Side-chain changes in a minibinder against a beta-trefoil lectin domain

The target was a ricin-type beta-trefoil lectin domain protein from Micromonospora, possibly one domain of it: MTGRASGRCLDVANPDSPDPVRLRIWDCGASRTRNQSWTFAPDGSIRLLDRCMDVLAASSDDGAAIQLTTCNTTPAQRFTFNADQQLVNASSGKCLDVVATGTSNGALVEQSTCDTSVPSQRWSRS

The starting design was a minibinder of 81 residues: RDVEWMREYARLSSRIEGGRATLAEYRRIVELAREIIADLRRLSPNDPQYTPEDREQLLREYTADLRRYEAQLRERERAAQ

Structure prediction before any mutation:
């Protein structure tokens, strides 16, 4: 999954770390399958190595961390692409974004109010 | 925290790129880049969020930024004299 503003991939630095692990963007790499190979499940969850993308504490706030943690059945772990290439969280109605509209390696991923003028809210599945 | 300095670093970078940065803002980004580099050097090799390889890549990137901002700061200081 690639951020359209940065050309960088949605990434987990250490996929073997215990829950939770905060999501970031990082250079895409064929050797980073365990860090960057997300599965879009039919239930709306987005998974890496059997863990789920999640909004910290099911927060509805702008700036809330997006993390990898144990899968549950809550709306905080359901995401849907809309027509504007944004990933919308079912619990908050907010969009997956990069802190400070950053494009650099290691920039953290957060949720923010959906805004089609914000290029860091646009993602490609591949 | 990490999120707060990421926001401030990006804000300063944007103002420099936009040609609107003040002399104080050039000084601040140089100081902030130095702080980020020092923090990266202090990370444990077992840090759960930054592998040693990630740390080295980030150190290279922020060091390149620092050199560029230091040169820009020197230029702005000469122009202000």
């Amino acid at each position: 999954m690639t951020g359209r503003a940065s050309g960088r991939c949605l990434d987990v630095a250490n996929p073997d770390s215990p829950d939770p692990v905060r999501l970031r963007i990082w250079d895409c790499g064929a050797s980073r399958t365990r860090n960057q190979s997300w599965t879009f499940a039919p239930d709306g969850s987005i998974r890496l190595l059997d863990r789920c993308m999640d909004v910290l504490a099911a927060s509805s706030d702008d700036g809330a961390a997006i993390q990898l943690t144990t899968c549950n059945t809550t709306p905080a772990q359901r995401f849907t692409f809309n027509a504007d290439q944004q990933l919308v969280n079912a619990s908050s109605g907010k969009c997956l974004d990069v802190v400070a509209t950053g494009t650099s390696n290691g920039a953290l991923v957060e949720q923010s109010t959906c805004d089609t003028s914000v290029p860091s809210q646009r993602w490609s599945r591949s | 925290r990490d999120v707060e300095w990421m926001r401030e670093y990006a804000r300063l970078s944007s103002r420099i790129e936009g040609g609107r940065a003040t002399l104080a803002e050039y000084r601040r980004i140089v100081e902030l880049a130095r702080e980020i580099i020092a923090d990266l050097r202090r990370l444990s090799p077992n840090d759960p969020q930054y592998t040693p390889e990630d740390r080295e890549q980030l150190l290279r990137e922020y060091t390149a930024d620092l050199r560029r901002y230091e040169a820009q700061l020197r230029e702005r200081e000469r122009a202000a004299q």

The site combined the target's strand residues R24, W26 and E110 with neighbouring loops. From the binder's first helix, M6 rested against target A107 and L108, while R7 lay along target V99 and formed a salt bridge with E110. In a binder loop, the backbone of P48 hydrogen-bonded to target S17. From the third helix, D54, Q57 and L58 gathered around target W26, with D54 also pairing with target R24 and E61 hydrogen-bonding to target N105. All structures and outcomes here were computed, not measured.

With M6F/R7L, binding was expected to be far weaker than the starting design's, and the binder could not be placed reliably. The changes put a rigid ring where methionine had met target A107 and L108, and removed the charge that paired with target E110.

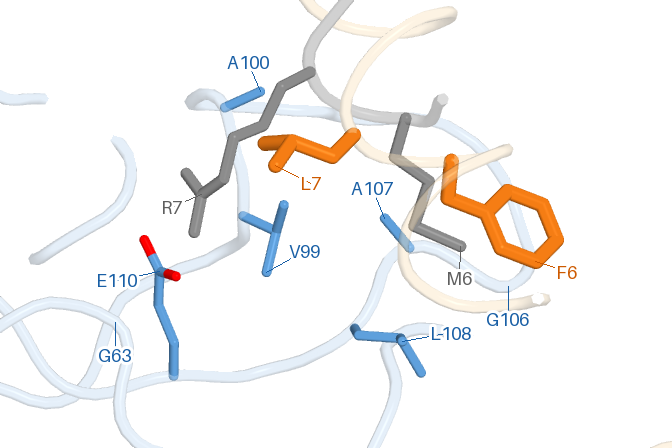
M6F/R7L near target V99, A107, L108 and E110, with old side chains gray, new ones orange and target residues blue. Throughout, dashed lines are the polar contacts of just the one model drawn; the text goes by what most predictions agree on, which may be fewer bonds.

Under D2N/Q49F/L58S/E61D, the predicted interface became much weaker, again without a dependable pose. Binder D2 and Q49 had only grazed the target, but L58 had covered target W26 and N105. Small, polar serine probably replaced that cover poorly, although no single change could be blamed.

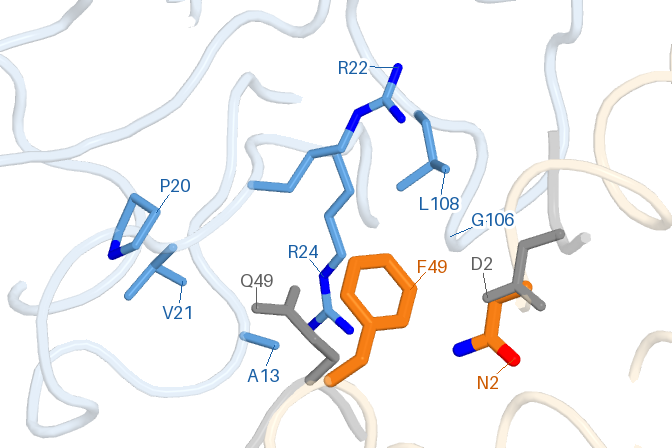
Q49F and D2N with target V21, R22, R24 and L108.

When Q49N/Q57M was introduced, predicted binding declined. Binder residue 49 remained marginal, while M57 kept the contact with target W26 but lost glutamine's hydrogen bond to target D27, a plausible cost.

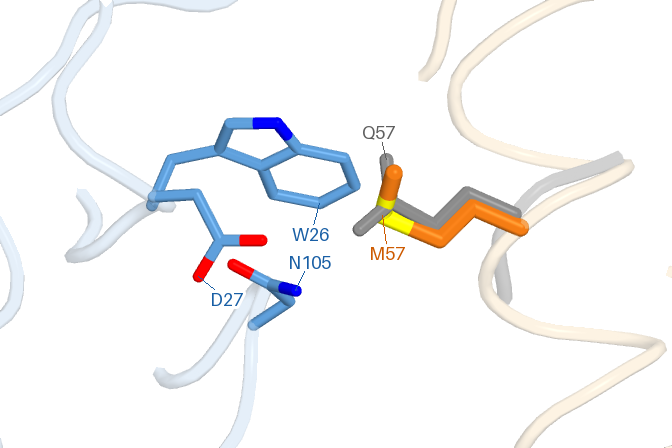
Q57M beside target W26, D27 and N105.

The computed verdict on M6N/Q49R was unfavourable. Binder N6 made no lasting contact where methionine had reached target A107 and L108, R49 only brushed target A13, and the pose shifted. Asparagine may have been too short for this position.

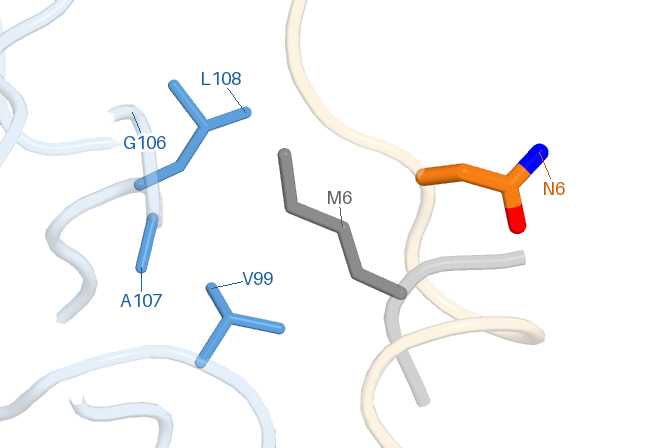
M6N with target V99, G106, A107 and L108.

Relative to the starting design, V3I/Q49R/Q57E/E61D made a much poorer predicted binder, with no settled placement. Binder Q57 had hydrogen-bonded to target D27, and a glutamate there might have repelled that acid instead.

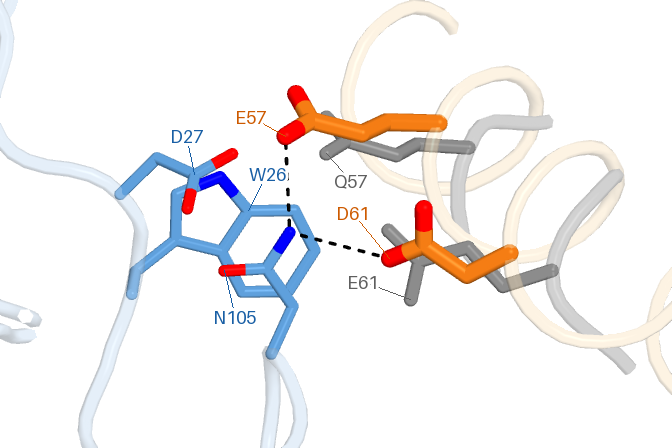
Q57E and E61D near target W26, D27 and N105.

For A10L, binding was expected to be weaker. The binder's alanine had scarcely reached target A100, whereas leucine lay against it. The added contact did not explain the decline.

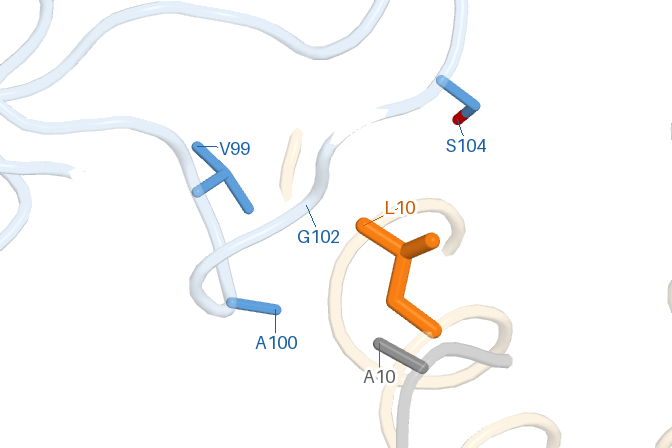
A10L with target V99, A100, G102 and S104.

Under M6Q, the modelled interface became stronger. Glutamine kept methionine's contacts with target A107 and L108 and added hydrogen bonds to the backbone of target G106 and L108. Its advantage probably lay in carrying an amide on a chain of similar length, with more reach than asparagine. Elsewhere, binder Q49 gained a backbone hydrogen bond to target R24, and binder P48 lost its bond to S17. This variant became the working design.

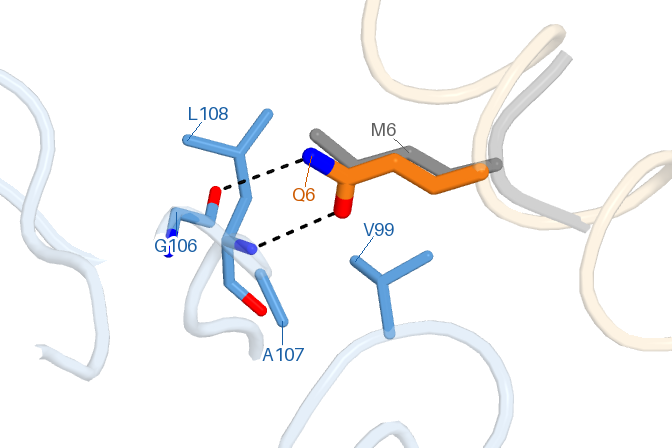
M6Q beside target G106, A107 and L108.

When R7T/A10Q was introduced into the working design, predicted binding fell. Both new residues met target A100, and binder Q10 also reached G102. These contacts apparently did not repay the loss of arginine's contact with target V99 and its salt bridge to E110.

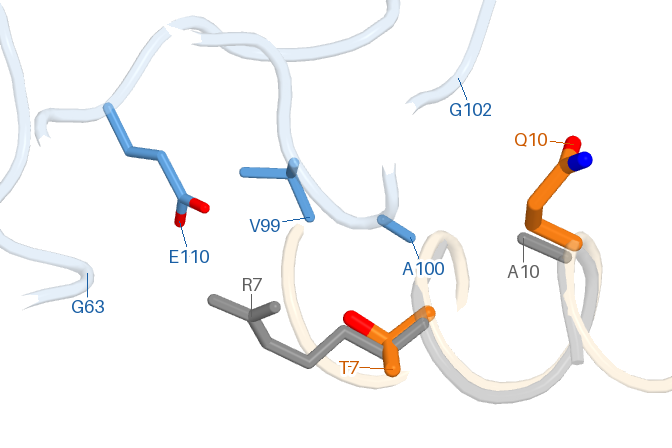
R7T and A10Q with target V99, A100, G102 and E110.

A10I/Q49Y/D54E/E61M was computed to be far worse, and its position on the target was uncertain. It replaced binder Q49, by then hydrogen-bonded to the backbone of target R22, lengthened the acid facing target R24, and removed the group that bonded to target N105. Any of these could have mattered.

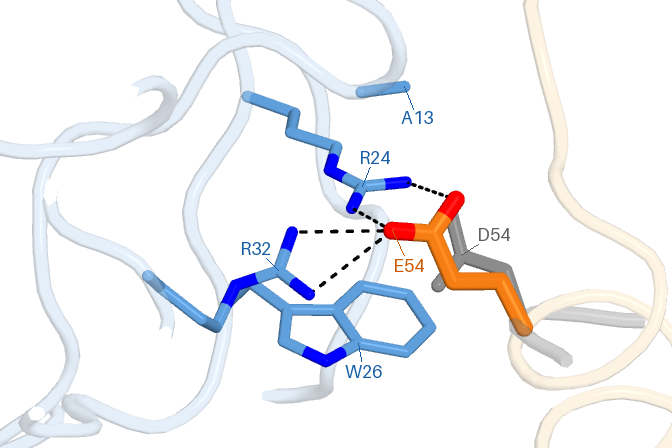
D54E near target R24, W26 and R32.

V3K/R7T/D54E/E61Y likewise made a much poorer predicted binder, without a trustworthy pose. Binder V3 and R7 had both lain against target V99. The variant put a charge at that nonpolar contact, gave up the partner of target E110, and altered the residues facing target R24 and N105.

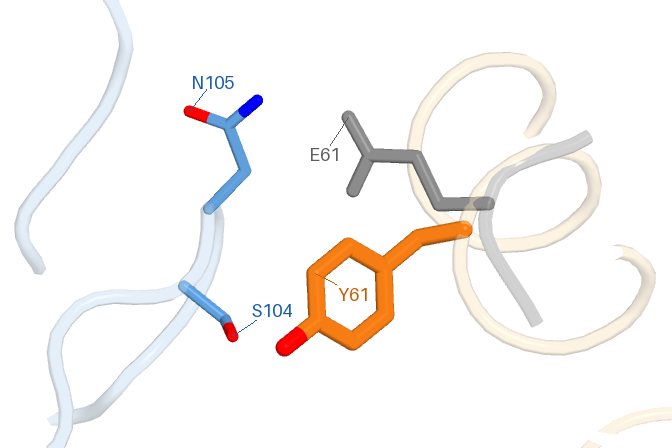
E61Y near target S104 and N105, with the variant laid onto the earlier design's pose.

For D2L/Q6D/D54L/Q57L, expected binding was far weaker, and no convincing complex emerged. Aspartate at binder position 6 lacked glutamine's reach and could not donate hydrogen bonds. Leucines at 54 and 57 offered nothing polar to target R24 or D27, which probably compounded the loss.

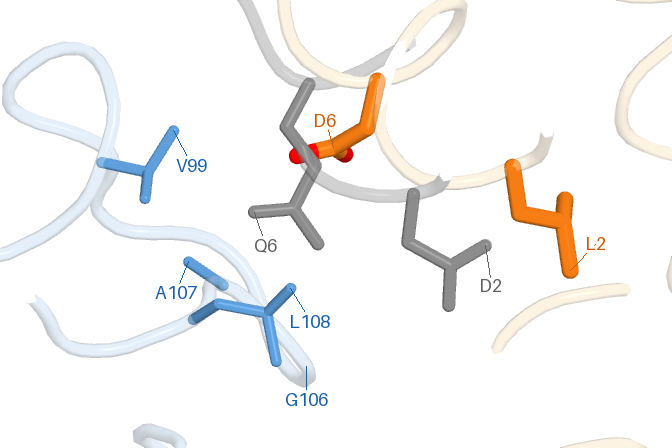
Q6D and D2L near target G106, A107 and L108, with the variant overlaid on the earlier design's pose.

Under A10L/P48V/Y50W/E61D, the predicted interface grew stronger. Binder W50 lay against target R24, G106 and L108, where tyrosine had made no steady contact. V48 met target S17 and V21 and formed a backbone hydrogen bond to N14, possibly helped by freeing the loop from proline's ring. L10 spread across target V99, A100 and G102, while D61 gave up the hydrogen bond to target N105. Binder V3 and Q49 also gained contact with target L108 and R22, respectively.

All four changes entered the working design. Since A10L alone had fared worse on the starting design, either its effect depended on context or its companions outweighed it.

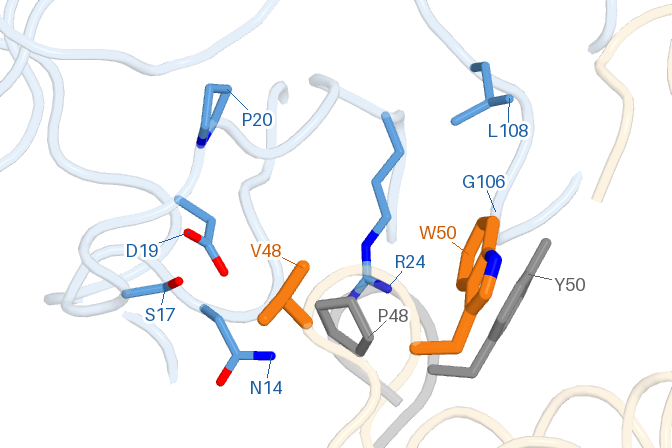
P48V and Y50W with target N14, S17, R24, G106 and L108.

When L10Y/S14G was introduced, predicted binding improved. Binder Y10 kept the contacts with target A100 and G102 and exchanged V99 for A107, while binder V3 lost touch with L108. Neither serine nor glycine at 14 steadily met the target. A flat ring may have suited these small loop residues, but the tyrosine was not tested separately. Both changes were carried forward.

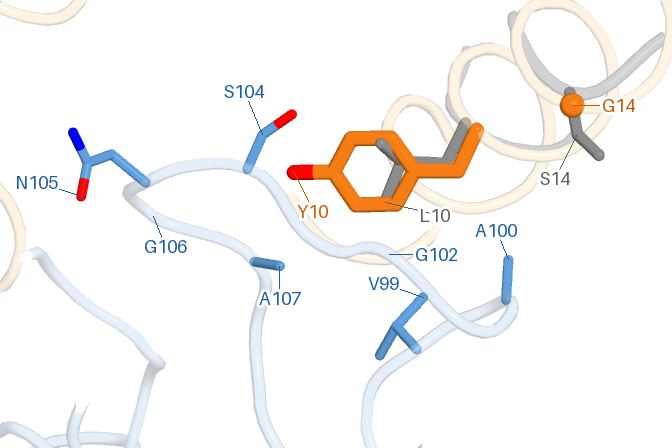
L10Y and S14G with target V99, A100, G102 and A107.

The computed verdict on Q6M/R7T/V48T/D54I was far worse, with no reliable placement. The variant removed the amide that bonded to target G106 and L108, along with the charged partners of target E110 and R24. Losing these polar anchors together was a likely cause.

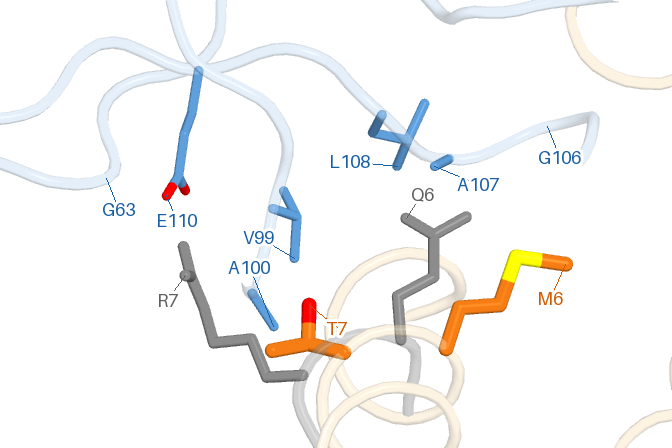
Q6M and R7T near target G106, L108 and E110, with the variant set onto the earlier design's pose.

Relative to the working design, L58F made a much poorer predicted binder. Phenylalanine still met target W26 but touched G106 instead of N105. Although binder V3 regained target L108, binder V48 and Q49 lost their backbone hydrogen bonds to target N14 and R24, and Q49 no longer lay against R22. The larger ring seemed to have disturbed the seating of the binder's loop.

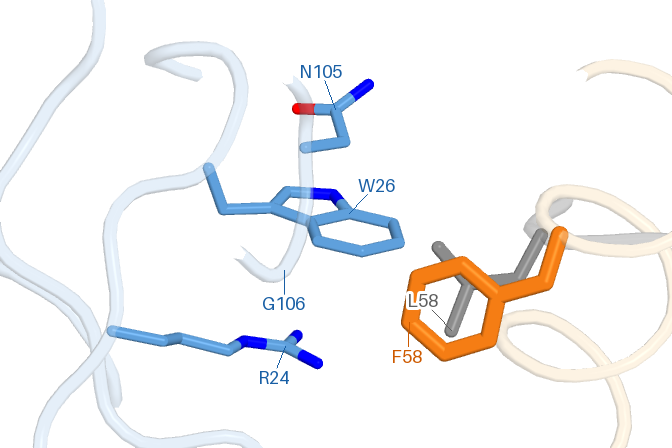
L58F with target R24, W26, N105 and G106.

For R7L/D54R, binding was expected to be far weaker, and the pose was unresolved. Both changes removed a salt bridge: leucine could not pair with target E110, and arginine at 54 would have faced the like charge of target R24.

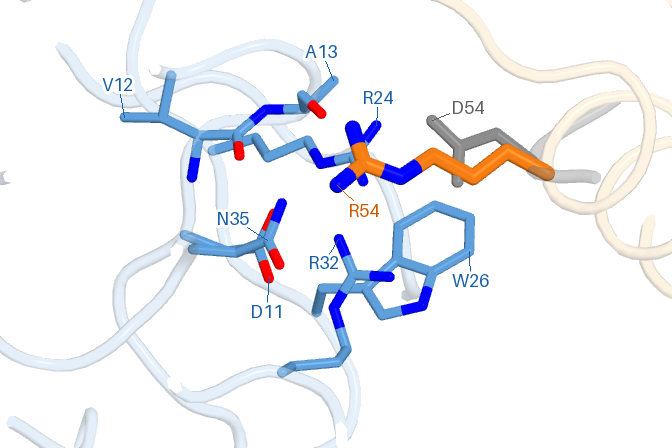
D54R near target R24, W26 and R32, with the variant laid onto the earlier design's pose.

Under Y10F/D54E, the modelled interface became much weaker. Binder F10 kept tyrosine's contacts and added target S104. E54 retained target R24 and W26 and added a salt bridge to R32, and binder V3 and D61 also gained contacts. However, binder V48 lost its hydrogen bond to target N14, and Q49 let go of target R22. The longer acid may have displaced the loop, though an effect of the missing tyrosine hydroxyl could not be excluded.

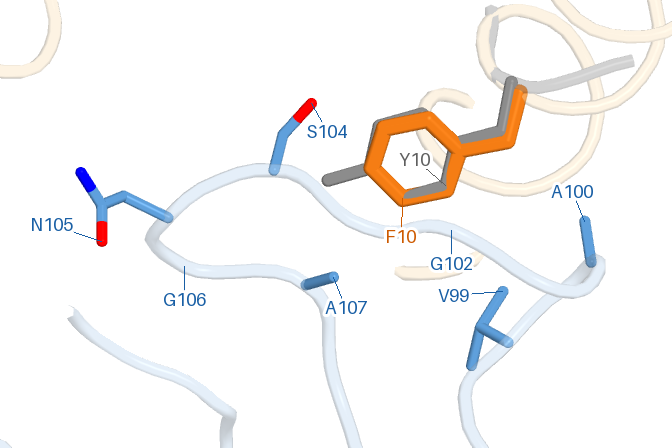
Y10F with target A100, G102, S104 and A107.

When D2E was introduced, predicted binding held roughly steady. Either acid only skimmed target L108, consistent with a peripheral position, and the working design kept D2.

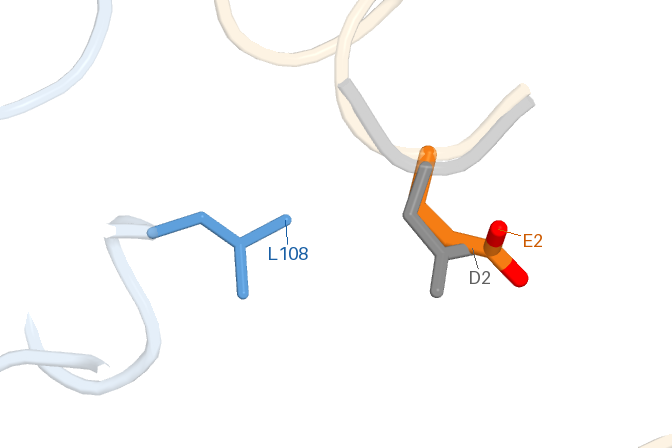
D2E beside target L108.

D2R/V3E/R7I/Y10E was computed to be far worse. Binder E3 formed a salt bridge with target R22, E10 hydrogen-bonded to target S104, and binder D54 and D61 gained bonds to target R32 and N105. Yet I7 could not pair with target E110, E10 lost the ring's contacts with target A100 and A107, and binder Q6 came away from A107 and L108. The new polar contacts apparently did not make up for unseating the first helix.

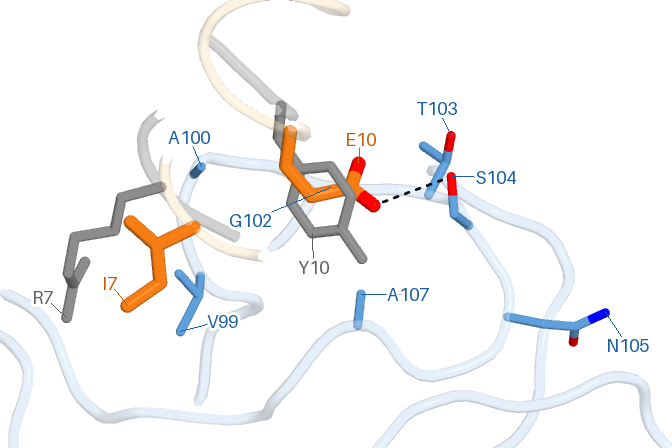
Y10E and R7I with target V99, A100, G102, S104 and A107.

The best design overall carried M6Q/A10Y/S14G/P48V/Y50W/E61D. It was predicted to bind far better than the start, through a confidently modelled interface: RDVEWQREYYRLSGRIEGGRATLAEYRRIVELAREIIADLRRLSPNDVQWTPEDREQLLRDYTADLRRYEAQLRERERAAQ

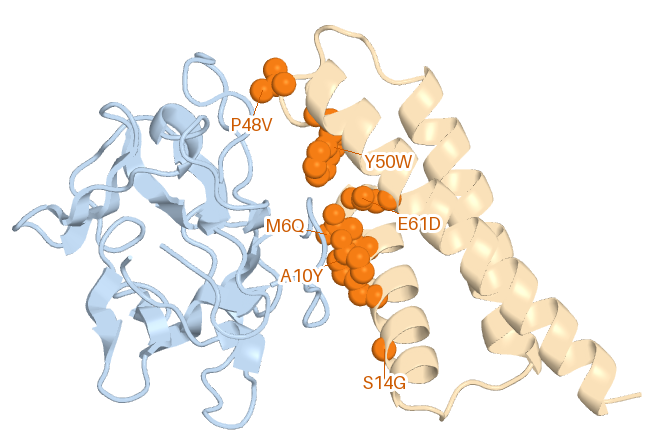
The whole final complex, with the target pale blue, the binder pale orange and side chains that differ from the start as orange spheres.

Against this target, the predictions favoured a first helix fitted closely to the target's V99 to L108 loop. Glutamine at binder position 6, the one improvement isolated by a single change, combined packing with hydrogen bonds to the target's backbone. Beside it, the favoured set was valine at 3 against target V99, arginine at 7 to pair with target E110, and tyrosine at 10 over target A100, G102 and A107. In the binder's loop, V48 and Q49 supplied hydrogen bonds involving the backbone to target N14, R22 and R24, while the broad ring of W50 covered target G106 and L108. In the third helix, the predictions favoured aspartate at 54 to pair with target R24, with glutamine at 57 and leucine at 58 against target W26.

The predictions disfavoured short polar side chains at binder position 6 and an aromatic ring at 58. Every variant that replaced binder R7 or D54 also fared worse, even with glutamate at 54, though neither position was changed alone. Extra contacts did not by themselves improve predicted binding, and they appeared a poor trade when the binder's loop or Q6 lost its hold.